# Mutating a minibinder against an Anaerolineae effector-associated domain-containing protein

The starting design was a 69-residue minibinder that rested two helices and their connecting loop against its target, an effector-associated domain-containing protein from Anaerolineae.

Target sequence, possibly a single domain of the protein: MPKFFRSSSPGRMKLKPAKRRKMTKRYHLRNIQHLLTQGFTEPELRDLCFYEPEFRPVHEQLPQGAGKAEIVRRLLEYAKQKVLLDTLLNLAKKHNPGRYQQHQPYVIVSPARPSKNSP

Starting binder: LSEDEFQNYFIFYRQLLDNGLLGEPEAEDEDEREIAEMGRETRRLIKENPELFKKAKARYEKEKAERAA

Predicted structure:
């Protein structure tokens, strides 16, 4: 019953984010828009919104006559606001892996802005 | 600017270069705008820090070769 475990257990190699790498995840929304537009039909987008619980509120608010462009716009705005873009990308990858590869990248890892010493 | 901080800019630069995203058109979205702005900043930092660029490139290529082996 070792209670003296050091936090740096080597075998677990906690996949520490390289803490010095102050990187921020940024989404390339234009490519995600292309993926949804070209990788799904309108009924498939409606089905995604209906069957996936995280996106059900989008389905509930869609007008019956909404076209594909409106559905895509609403879905992206909702996913961005609710921090669900990774979930959406995973669903799109499962649905249409070929189109998913074609429109890469969807995520760019960007440096944090430098901490400028104010002049 | 530390070598580790500059390495992050170099990795970011490679993402843009390798995916053809340098010089993208004007973006309305905040994230896309930030990518473009950081792209310009990164190119400036590369020009201003040729010794750091050389080190970052060598480090990047060494790490890439080690992953491939």
């Amino acid at each position: 019953m070792p209670k003296f475990f050091r936090s740096s257990s080597p075998g677990r190699m906690k996949l520490k984010p390289a803490k010095r790498r102050k990187m921020t995840k940024r989404y390339h929304l234009r490519n995600i828009q292309h993926l949804l537009t070209q990788g799904f039909t309108e009924p498939e987008l409606r089905d995604l919104c209906f069957y996936e619980p995280e996106f059900r509120p989008v389905h509930e608010q869609l007008p019956q006559g909404a076209g594909k462009a409106e559905i895509v716009r609403r879905l992206l705005e909702y996913a961005k606001q609710k921090v669900l873009l990774d979930t959406l990308l995973n669903l799109a990858k499962k649905h249409n892996p070929g189109r998913y590869q074609q429109h890469q990248p969807y995520v760019i890892v960007s440096p944090a802005r430098p901490s400028k010493n104010s002049p | 600017l530390s070598e580790d901080e500059f390495q992050n800019y170099f990795i970011f630069y490679r993402q843009l270069l390798d995916n053809g995203l340098l010089g993208e058109p004007e973006a309305e979205d905040e994230d896309e705008r930030e990518i473009a702005e950081m792209g310009r900043e990164t190119r400036r930092l590369i020009k201003e820090n040729p010794e750091l660029f050389k080190k970052a490139k060598a480090r990047y290529e060494k790490e890439k070769a080690e992953r491939a082996a």

From the first helix, binder F12 lay against target I108, S110 and P111. The loop and second helix were acidic, with binder E24, D29, D31, E34 and E37 forming salt bridges to a set of basic target residues: R26, R30, K80 and R113. All structures and changes in binding described here were computed by a model, not measured. Each round mutated the parent sequence, the best design up to that point.

## Q15→W

Predicted affinity fell sharply with Q15→W. In the first helix, the glutamine had touched target I108 and V109 and hydrogen-bonded to the V109 backbone. The mutant could not be placed reliably on the target, perhaps because the indole was too bulky to fit beside this strand.

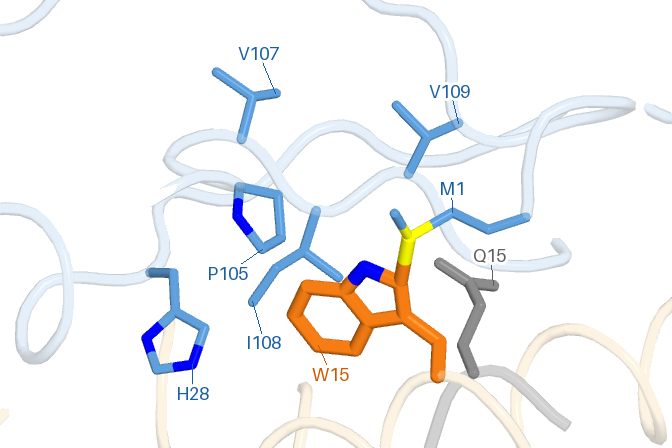
Q15→W near target I108 and V109, with the old side chain in gray, the new one in orange and target residues in blue. Dashes in these pictures mark polar contacts in a single prediction; some don't hold up in repeat predictions, and the text doesn't count them.

## D31→N/E37→S

The second-helix pair D31→N/E37→S caused a large fall in predicted affinity. Binder D31 had paired with target R26 and hydrogen-bonded to the Y27 backbone, while binder E37 had paired with target R113. With both charges removed, no credible complex emerged, although the two effects could not be separated.

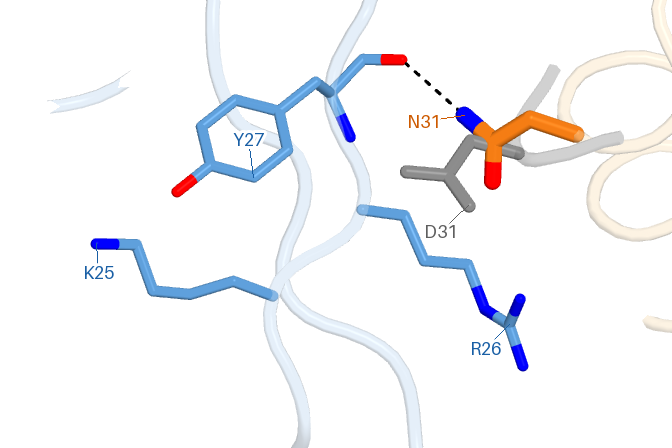
D31→N beside target K25, R26 and Y27.

## N8→D

With N8→D, in the first helix, predicted affinity fell. The asparagine had rested on target M23, whereas the aspartate formed a salt bridge with target R21. Contacts appeared along target A112 to P114, but binder E24 lost its bridge to target R30, suggesting an unfavorable trade overall.

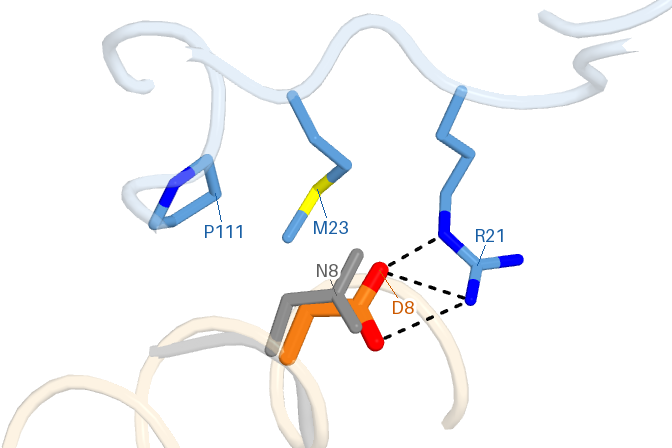
N8→D with target R21, M23 and P111, the old binder superimposed on the new pose.

## E24→D/E34→Q

Combining E24→D/E34→Q lowered predicted affinity steeply. From the loop, binder E24 had reached target H28 and R30; from the second helix, E34 had met target R26 and R113. Shortening one acid or neutralizing the other could have contributed, but the resulting pose was too uncertain to tell.

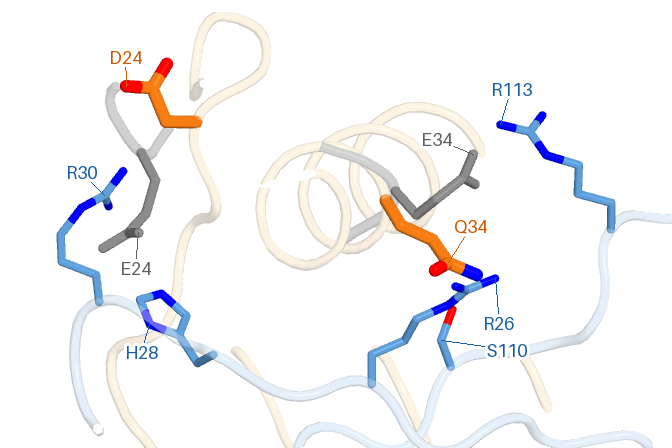
E24→D/E34→Q overlaid on the parent pose, with target R26, H28, R30 and R113.

## E34→D

Predicted affinity fell with E34→D alone. The aspartate formed salt bridges to both target R26 and R113, but lacked the glutamate's packing against R26. Binder D31 also lost its packing there, and binder E24 lost its bonds to target H28 and R30. Side-chain length therefore seemed more useful here than an additional ion pair.

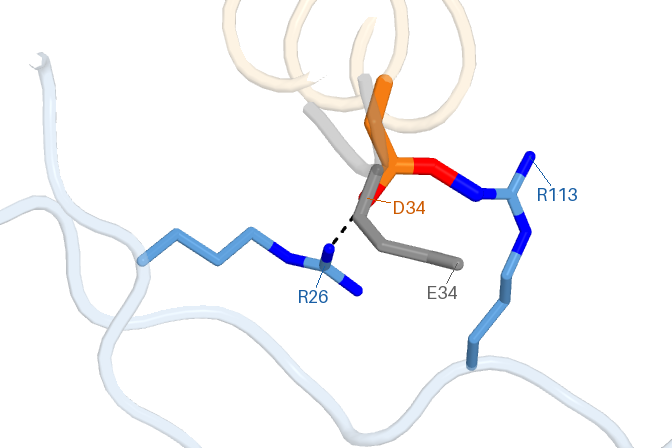
E34→D with target R26 and R113.

## F12→N

The mutation F12→N brought a steep drop in predicted affinity. The phenyl ring had covered target I108, S110 and P111, and without it the model found no dependable binding mode. A small polar amide was probably a poor substitute on this largely nonpolar patch.

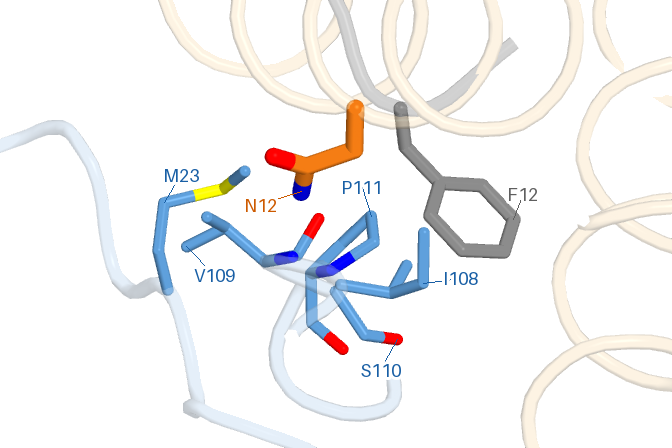
F12→N overlaid on the parent pose, near target I108, S110 and P111.

## E5→K

After E5→K, predicted affinity was essentially unchanged. This glutamate, early in the first helix, had only grazed target K22, and the lysine made no lasting contact. The position appeared too peripheral for charge reversal to matter, and the mutation was not retained.

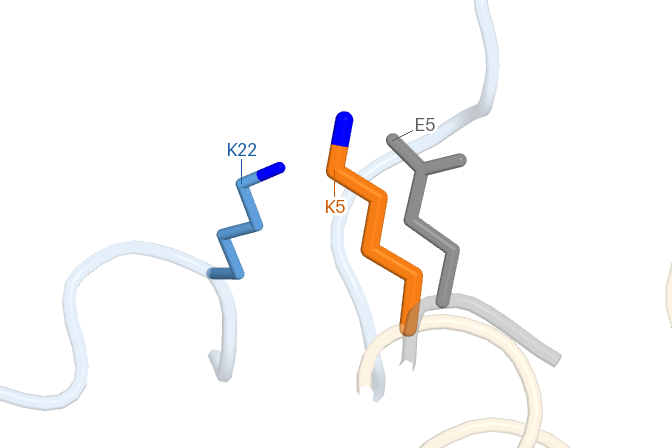
E5→K with target K22.

## I35→D

Predicted affinity dropped markedly with I35→D. From the second helix, the isoleucine had nestled against target R26 and I108; the mutant had no reliable pose. Despite the nearby arginine, the likely cost was the loss of hydrophobic packing together with the need to strip water from a carboxylate.

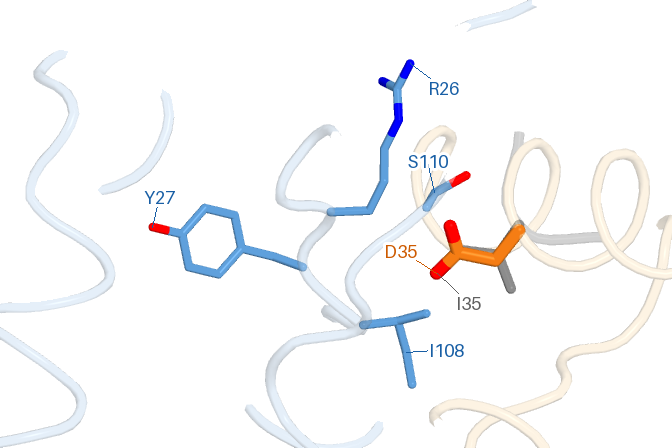
I35→D overlaid on the parent pose, with target R26 and I108.

## Q15→L/I35→E

A large fall in predicted affinity followed Q15→L/I35→E. Leucine could not supply the glutamine's side-chain hydrogen bond to target V109, and glutamate put a charge where isoleucine had met target I108. The absence of a convincing complex echoed I35→D, although neither mutation was isolated here.

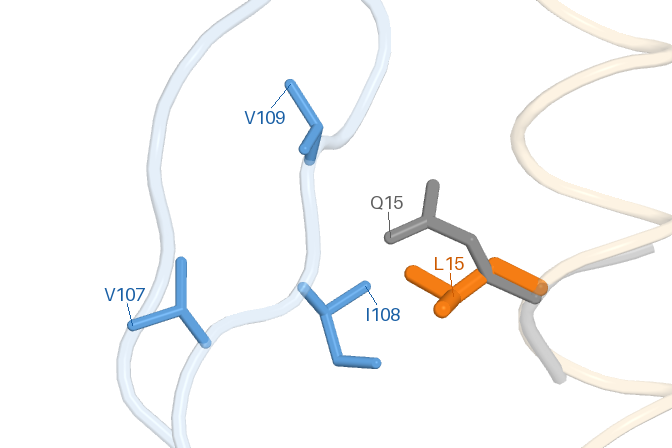
Q15→L overlaid on the parent pose, beside target V107, I108 and V109.

## F12→H/E30→L

For F12→H/E30→L, predicted affinity fell far below that of the parent sequence. Binder E30, in the second helix, had scarcely reached target K80, whereas binder F12 had packed closely on the target. The smaller, more polar histidine ring was thus the likelier cause, though this paired mutant, with its doubtful pose, could not establish that.

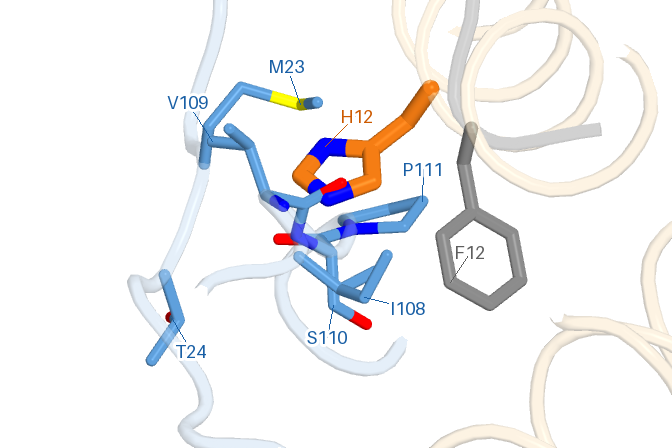
F12→H overlaid on the parent pose, with target I108, S110 and P111.

## E24→P

The loop mutation E24→P greatly reduced predicted affinity. Proline could reproduce neither the glutamate's hydrogen bond to target H28 nor its salt bridge to target R30, and no trustworthy pose was found. Its constrained backbone may also have distorted the loop.

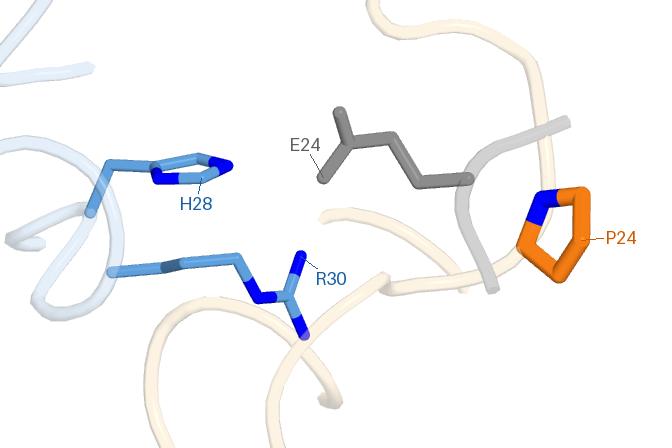
E24→P overlaid on the parent pose, near target H28 and R30.

## E32→D/R40→K

Predicted affinity fell heavily with E32→D/R40→K, both in the second helix. Binder E32 had hydrogen-bonded to target H28 and the backbone of target L29 and R30, while binder R40 had no persistent contact. The mutant could not be positioned with confidence. Because hydrogen bonds demand precise distances, the shorter acid was a plausible but unproven cause.

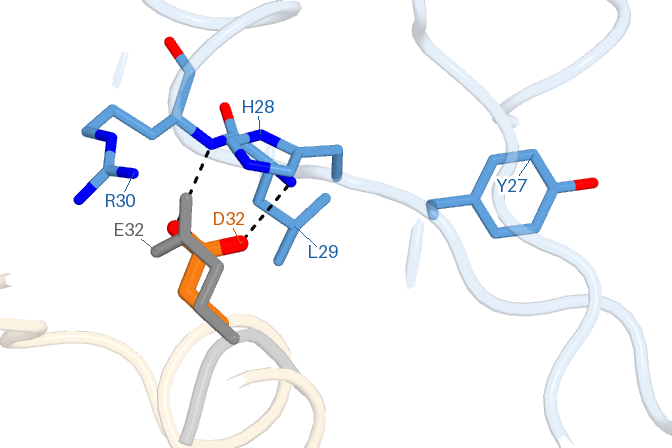
E32→D beside target H28, L29 and R30.

## L21→S/E34→K

The pair L21→S/E34→K sent predicted affinity sharply down. Serine removed the loop leucine that had leaned on target H28 and P105, while lysine put a positive charge where glutamate had met target R26 and R113. Lost packing, repulsion or both could explain why no clear binding mode remained.

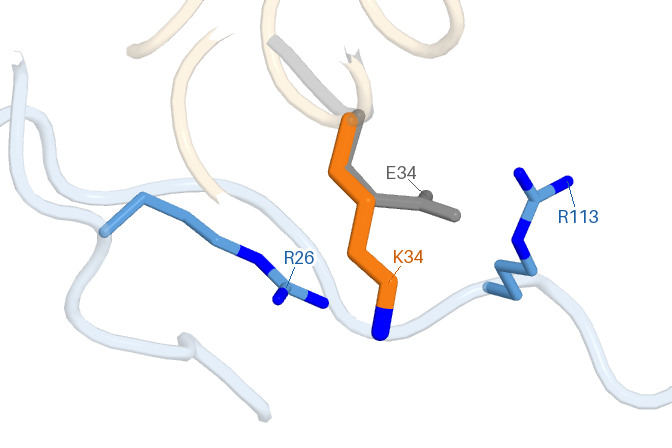
E34→K overlaid on the parent pose, with target R26 and R113.

## E37→F

Introducing E37→F into the still unchanged starting design raised predicted affinity. The salt bridge to target R113 gave way to packing against the same residue, plausibly because a phenyl ring can lie against arginine's aliphatic stem or flat guanidinium group. Binder M38 also gained contact with that arginine, binder Y9 hydrogen-bonded to the target A112 backbone, and binder E32 paired with target R30. This mutant became the parent sequence.

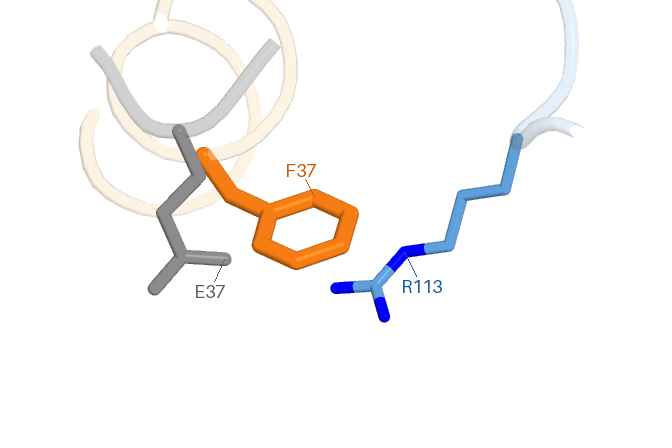
E37→F with target R113.

## Q15→N/E34→M

Predicted affinity rose when Q15→N/E34→M was added. The asparagine gave up the hydrogen bond to target V109 and only brushed I108, while methionine packed against both target R26 and R113 without a salt bridge. Binder Y9 lost its bond to target A112, and binder L45 its contact with target P114. A long, flexible nonpolar chain along the arginines may have outweighed these losses, but neither mutation was tested alone. Both were carried forward alongside F37.

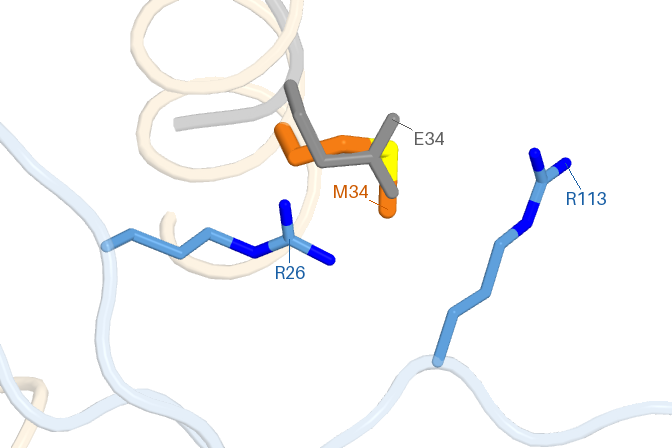
E34→M with target R26 and R113.

## E24→K

In the new parent sequence, E24→K lowered predicted affinity. The hydrogen bond to target H28 and the salt bridge to target R30 disappeared, and the lysine found no stable partner. This was consistent with a preference for glutamate opposite that basic patch.

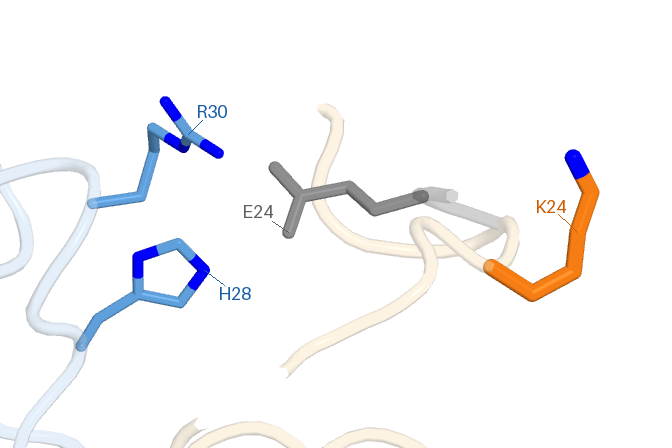
E24→K near target H28 and R30.

## E24→K/D31→N

With E24→K/D31→N, predicted affinity fell steeply. Besides reversing the loop charge, the pair neutralized the aspartate that had bridged to target R26, leaving no well-defined complex. The fall exceeded that for E24→K alone, suggesting that the charge on binder D31 mattered, at least in this background.

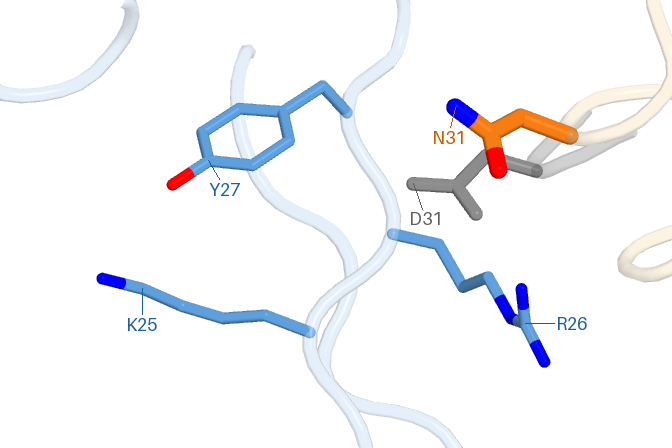
D31→N with target K25, R26 and Y27.

## F37→W

The mutation F37→W produced a large fall in predicted affinity. Phenylalanine had rested against target R113, but tryptophan kept no consistent contact with the target. Aromatic character alone was apparently insufficient, and the larger ring may have been unable to adopt the same fit.

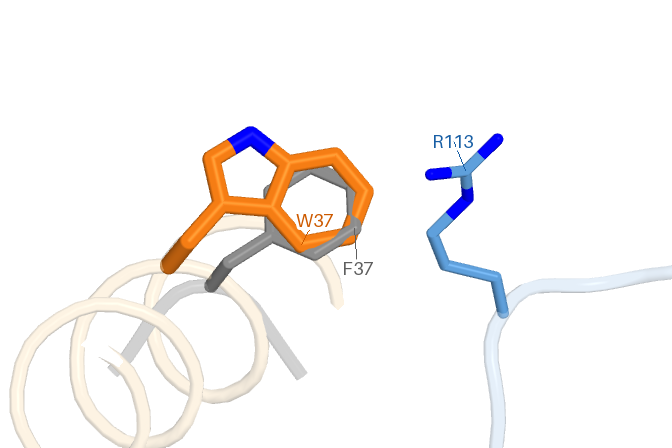
F37→W with target R113.

## Q15→N/E34→M/E37→F and the target's preferences

The best design carried Q15→N/E34→M/E37→F. Its predicted affinity was far above that of the starting design, and its interface was modelled with confidence.

Final binder: LSEDEFQNYFIFYRNLLDNGLLGEPEAEDEDERMIAFMGRETRRLIKENPELFKKAKARYEKEKAERAA

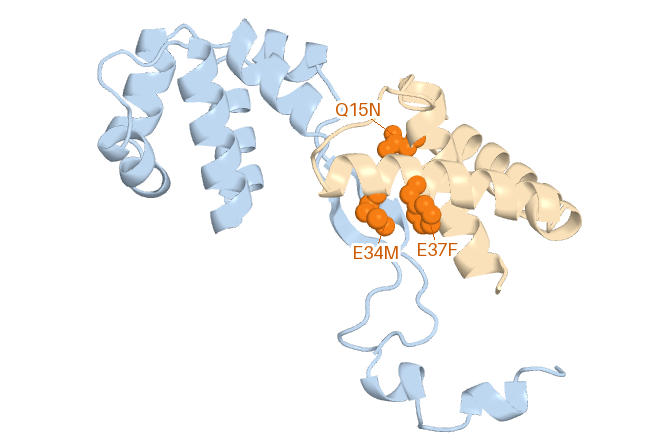
The final complex, with the target in pale blue, the binder in pale orange and side chains that differ from the start as orange spheres.

The predictions favored hydrophobic cover around target I108, supplied by phenylalanine at binder position 12 and isoleucine at 35. They also favored retaining particular binder acids: E24 for target H28 and R30, D31 for target R26, and, on the evidence of a paired mutation only, the full length of E32 for target R30.

Around target R113, the predictions preferred well-fitted packing to salt bridges, with phenylalanine at binder position 37 and methionine at 34, the latter tested only together with asparagine at 15. They argued against tryptophan at 15 or 37, aspartate at 8 or 34, proline or lysine at 24, and polar or charged replacements at 12 and 35.